Substitutions in a minibinder designed against a Cryptosporangium response regulator receiver domain-containing protein

Target sequence: MMKAFAPATTLAEPRVPTTGAQVLVIDDDPDIRAMLEWALSRSGLDVATAVDGRTGLAAASALRPDLIVLDVMMPGQSGLLVCDQLRRTSSTMTTPILMLSAAPTETNMAWGREAGANAFLAKPLSPALLTAHVHRMLDEGPATPPPWHAPRSR

Starting binder, 90 residues: SDSDYIWYIEVKGSSDEAKESLEDVFDFVARISIGQGIYGILHELDDTLILTLFFDDKKLAKRYYKLVKKLHKYFQGNVEVTIELHRERR

Here is the predicted structure of the unmutated complex.
Amino acid sequence: MMKAFAPATTLAEPRVPTTGAQVLVIDDDPDIRAMLEWALSRSGLDVATAVDGRTGLAAASALRPDLIVLDVMMPGQSGLLVCDQLRRTSSTMTTPILMLSAAPTETNMAWGREAGANAFLAKPLSPALLTAHVHRMLDEGPATPPPWHAPRSR
Amino acid sequence: SDSDYIWYIEVKGSSDEAKESLEDVFDFVARISIGQGIYGILHELDDTLILTLFFDDKKLAKRYYKLVKKLHKYFQGNVEVTIELHRERR
């Protein structure tokens, strides 16, 4: 089968109406951020975005999203530090956090767990796998305790 | 009158994962390219899915070439696809 699109006359389709859950995506790359927003929105999620750690922390406090997707490698402020700060802030301390990493090492994943991340996904990852994981985390609900209460058994 | 060339990006894949990736890229590019004068075709030939994006402008073609490569690397980097930028004289 063949599909095609033509220039200029195609209006953007309206976003799928939200079905309840709100996700905040924090990623400094505008192309990746747009693709993540597109993928998650078409699965029925209400998606907000932030371009860096500082705006991401502000957005998380203001919006109190049901889940945060957070890129590890951001200029200026590591996603690990953002994750740690989210866990230390009362309004976001139990918010599920999914971290995305281009090259997860055992050390980086351990640091993510210590900072309070609920999951790490290695890039590359398909939009379908990302979406499924996000929905699974949303179904599980609020996150485990802050990092200073993390259990010894990782 | 404008350009002596049509520029195009050709992305090919044969595995189920590659085909899913090409479908996602096609749909995403269709959405973000509104107003930029881009045509896109997605078709299957034998066991290979082929995404072709057409451009009248070299700079736009190169920008989308970088975009498609970045999206593949980020989302499907382990999946075998070929991504090529070509030109044809009108």

The site had two parts. The target's N-terminal segment, including K3, A4 and F5, lay against the binder's second strand and first helix. A helical face bearing I32, M35 and W38, flanked by D29, D31, R42 and the stretch from K123 to P127, met both binder helices. All structures and outcomes here came from computational prediction, and none was measured experimentally. Each design was compared with the incumbent, the best design up to that point.

1. Substituting I to G at position 41 and K to L at position 70 gave a large predicted loss. No reliable complex was modelled. Binder I41 had rested against target M2, while binder K70 had formed salt bridges with target D29 and D31. Leucine cannot pair with these carboxylates, a plausible but unproven cause.

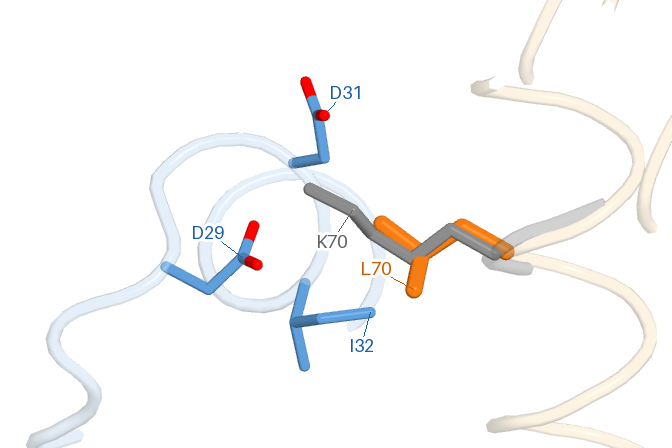
K to L at position 70, laid onto the earlier pose near target D29, D31 and I32, with the old side chain gray, the new one orange and target residues blue. In every panel, a dashed line is a polar contact in that particular model; a bond that most other predictions lack is treated as absent in the text.

2. With D to F at position 24 and A to L at position 30, the prediction was essentially unchanged. The phenylalanine gave up a salt bridge to target R42 but added contact with target M35 and A39, and the leucine reached target L11 as well as F5. Extra nonpolar contact may have offset the lost charge pair.

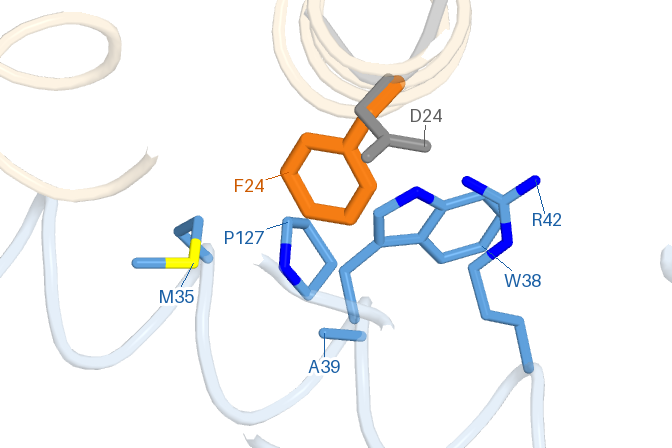
D to F at position 24, with target M35, W38, A39, R42 and P127.

3. A large predicted loss followed D to L at position 24 and K to D at position 70. The binder could not be placed with confidence. Both substitutions removed salt-bridging groups, and the second would set a negative charge beside target D29 and D31, suggesting repulsion.

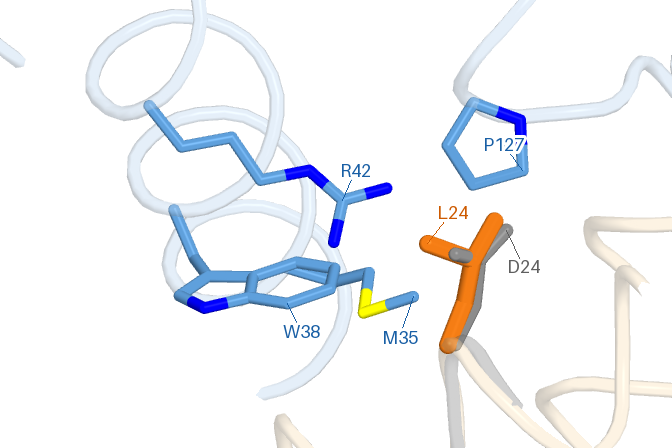
D to L at position 24, laid onto the earlier pose near target M35, W38, R42 and P127.

4. Combining I to E at position 41 with N to D at position 78 produced a predicted gain, and this design became the incumbent. Binder E41 lost the isoleucine's contact with target M2 and only grazed K3 and A4. Binder D78, like the asparagine, just brushed target P124. These faint contacts did not explain the gain.

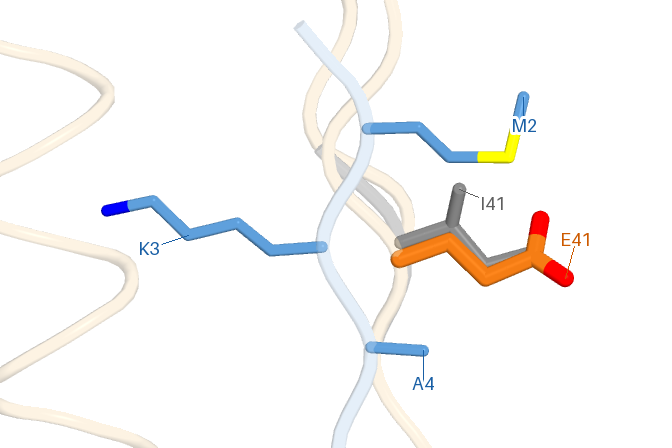
I to E at position 41, with target M2, K3 and A4.

5. The pairing of F to L at position 28 and Y to F at position 74 brought a large predicted loss, leaving no dependable binding mode. Binder F28 had covered target A34, M35 and W38, and binder Y74 had lain against target I32 and K123. A smaller side chain at the first site or a missing hydroxyl at the second could have been responsible.

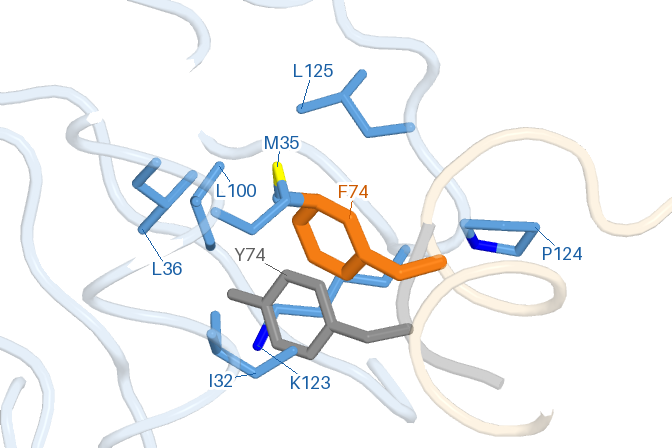
Y to F at position 74, with target I32, M35, L36, L100 and K123 to L125.

6. D to E at position 24 and A to W at position 30 also led to a large predicted loss. The model found no convincing arrangement. Glutamate retained the charge that had paired with target R42, whereas tryptophan put a bulky ring where alanine had met target F5, so crowding was one possible explanation.

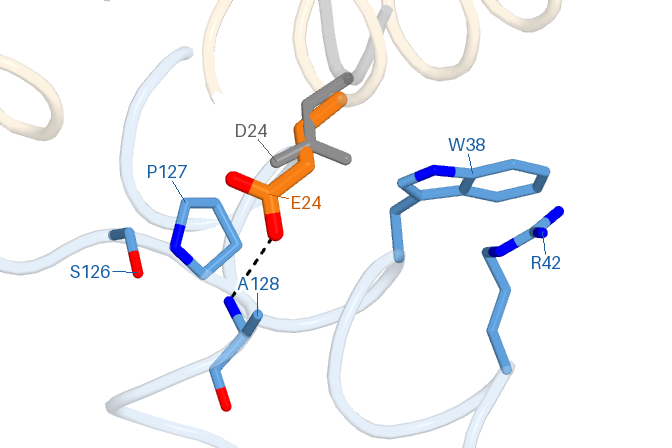
D to E at position 24, with target W38, R42 and S126 to A128.

7. G to V at position 35, E to R at position 44 and Y to H at position 74 resulted in a predicted loss. The valine only skimmed target A8 and T10, and the arginine lost a faint contact with target M1. The histidine kept the backbone hydrogen bond to target L125 and the contact with I32, but no longer reached K123. Its smaller ring may have filled this site less well.

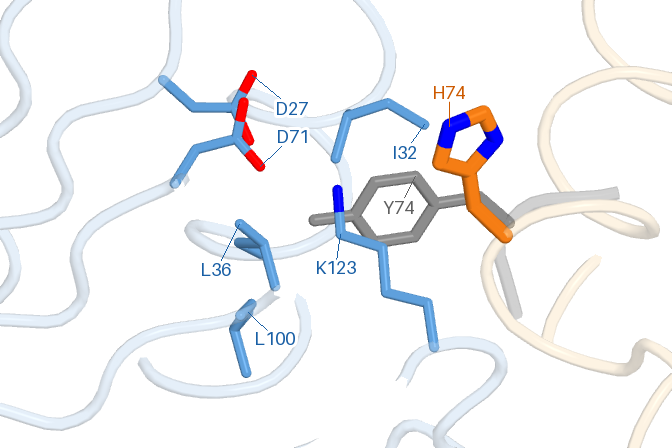
Y to H at position 74, with target D27, I32, L36, D71, L100 and K123.

8. Introducing F to Y at position 26 and D to K at position 78 left the predicted standing about level. The tyrosine preserved contact with target K3, A4 and F5 and added hydrogen bonds to the backbone of the latter two, while the lysine lost touch with target P124. The new bonds brought no net benefit, and the incumbent was retained.

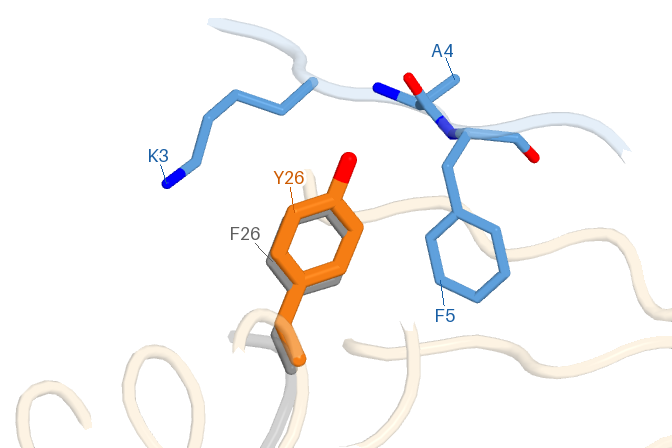
F to Y at position 26, with target K3, A4 and F5.

9. For I to H at position 34, G to I at position 40 and K to N at position 70, the result was a large predicted loss. No trustworthy complex emerged. Binder I34 had contacted target T10 and L11, G40 had made a backbone hydrogen bond with target F5, and K70 had paired with target D29 and D31. Added polarity, crowding of the strand or lost charge might each have contributed.

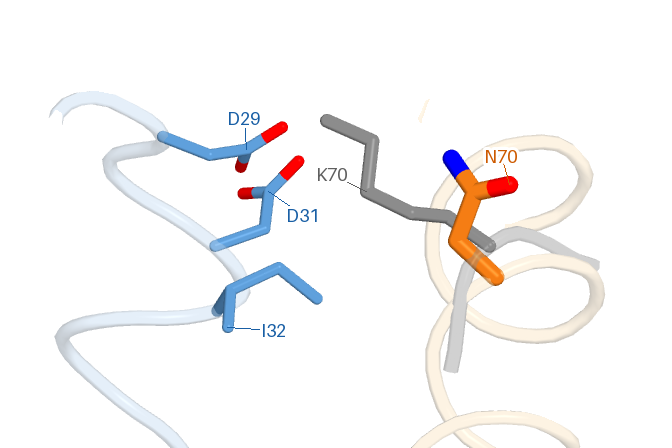
K to N at position 70, laid onto the earlier pose near target D29, D31 and I32.

10. R to F at position 31, E to G at position 41 and L to F at position 71 together yielded a predicted gain and were carried forward. Binder R31 had sat near the like charge of target R15, whereas its replacement lay against target W38. Binder F71 kept the contact with target M35 and also reached W38. Aromatic packing around the tryptophan and relief of repulsion were plausible causes, though neither was isolated. Binder G41 remained peripheral, and its acceptance here pointed toward the loss of K70 as the problem in design 1.

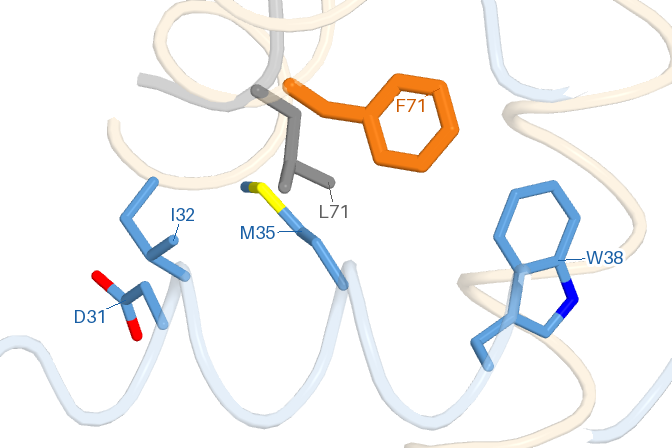
L to F at position 71, with target D31, I32, M35 and W38.

11. There was no appreciable predicted change from I to Q at position 38 and F to V at position 71. The glutamine only grazed target F5, and the valine lost target W38 and scarcely met M35. Binder D27 regained a salt bridge with target K3 and binder S33 met F5, perhaps compensating. The incumbent stood.

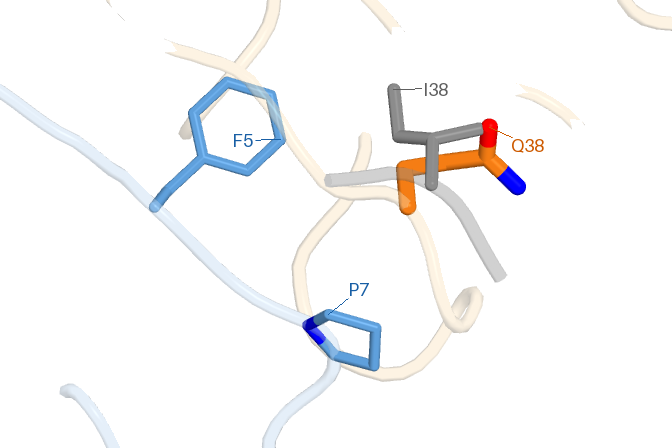
I to Q at position 38, with target F5 and P7.

12. F to L at position 26, I to F at position 38 and K to Y at position 70 incurred a predicted loss. The binder moved, and neither L26 nor F38 held on to the target's N-terminal segment. Binder Y70 hydrogen-bonded to target D29 but could not reproduce the salt bridges. Both parts of the site thus lost interactions, and either could have mattered.

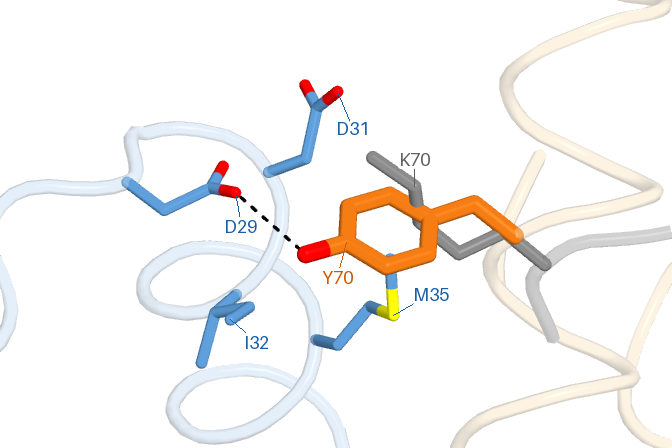
K to Y at position 70, with target D29, D31, I32 and M35.

13. The design bearing D to E at position 24, F to Y at position 26 and A to P at position 30 showed a predicted loss. The glutamate touched target P127 as well as W38, but the tyrosine and proline both disengaged from target F5. Since tyrosine had been tolerated in design 8, suspicion fell on proline, which lacks the amide hydrogen needed within a helix.

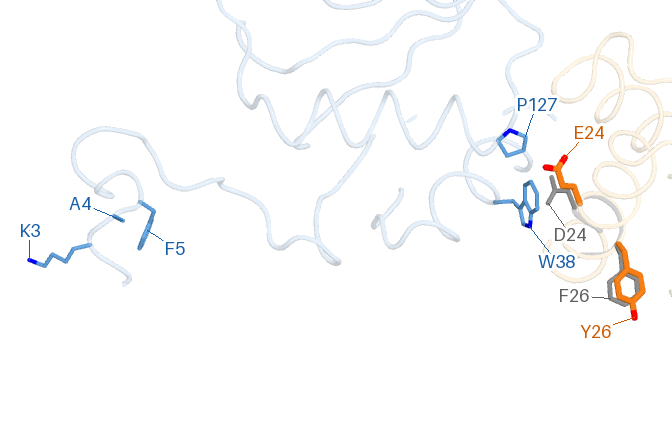
D to E at position 24 and F to Y at position 26, with target K3, A4, F5, W38 and P127.

14. E to L at position 23 with A to M at position 30 was predicted to be roughly neutral and was not kept. A salt bridge to target K3 disappeared, the binder repositioned, and binder F26 and M30 both lost target F5. Binder D27 gained a hydrogen bond to target W38, but the contacts did not readily explain why so much was lost at so little cost.

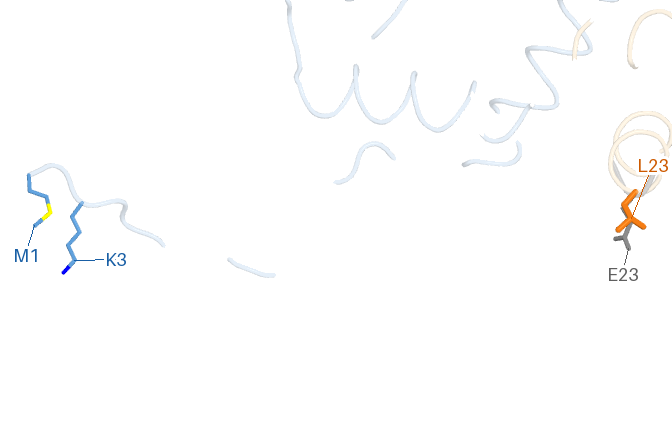
E to L at position 23, with target M1 and K3.

15. G to W at position 35, G to W at position 40 and L to Y at position 67 caused a large predicted loss. Binder W35 found no lasting partner, and Y67 touched target D31 as leucine had. Binder W40 lost the backbone hydrogen bond to target F5, and the binding geometry changed. As in design 9, a side chain at position 40 may have obstructed the strand pairing.

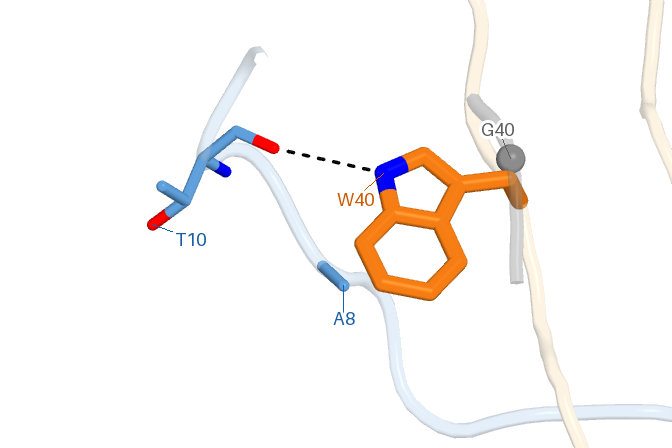
G to W at position 40, with the old binder laid onto the new pose near target A8 and T10.

16. A predicted loss accompanied A to M at position 30, E to F at position 44 and F to Y at position 71. The tyrosine still met target M35 and W38, but the other new residues made no persistent contact, and the displaced binder lost the F26 contacts with target K3 to F5. Design 14 had moved similarly without penalty, so the contacts left this loss unexplained.

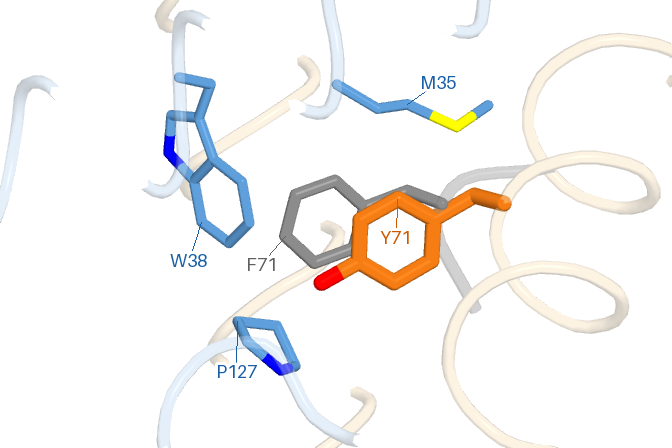
F to Y at position 71, with target M35, W38 and P127.

17. T to I at position 52 and Q to Y at position 76 delivered a predicted gain and a new incumbent. Position 52, in the binder's third strand, stayed clear of the target. Binder Y76 lay against target S126 and P127, which glutamine had not engaged. Neighbouring binder F75 exchanged contact with target W38 for L36 and gained a backbone hydrogen bond to S126. Aromatic rings pack well against proline, making the tyrosine the likelier contributor, although an indirect effect of I52 remained possible.

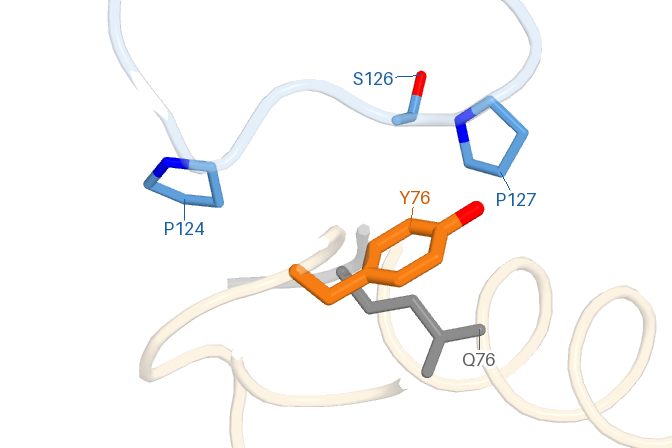
Q to Y at position 76, with target P124, S126 and P127.

Design 17 was the best overall, with a confidently modelled interface and a large predicted gain over the start. It differed from the starting binder at F31, G41, I52, F71, Y76 and D78.

Final sequence: SDSDYIWYIEVKGSSDEAKESLEDVFDFVAFISIGQGIYGGLHELDDTLILILFFDDKKLAKRYYKLVKKFHKYFYGDVEVTIELHRERR

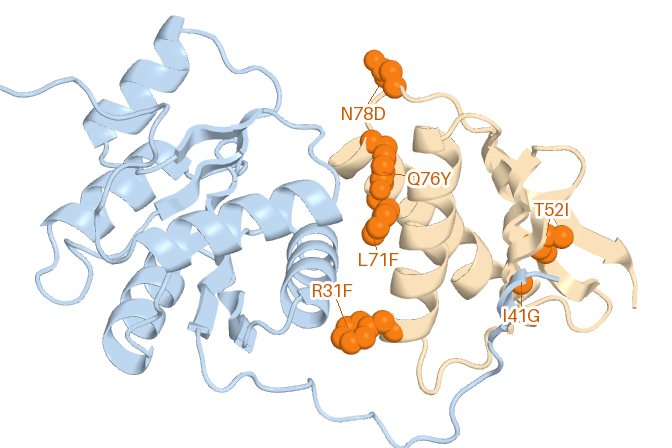
The whole final complex, with the target pale blue, the binder pale orange and side chains that differ from the start as orange spheres.

The predictions favored aromatic side chains at binder positions 28, 31 and 71 around target M35 and W38, although valine at 71 was tolerated in one combination. They also favored binder Y74, F75 and Y76 along the surface running from target I32 and L36 to P127, with Y74 hydrogen-bonding to target D71. Lysine at binder position 70 suited target D29 and D31, and every design that replaced it fared worse. At the target's N-terminal segment, the preferred arrangement was an aromatic residue at binder position 26, alanine at 30 and glycine at 40, with the backbones of G40 and L42 paired to target F5 and K3.

Because substitutions were always made together, these preferences remain inferences. The predictions argued against removing the positive charge at binder position 70, enlarging G40, placing proline or tryptophan at 30, and trimming F28 or Y74.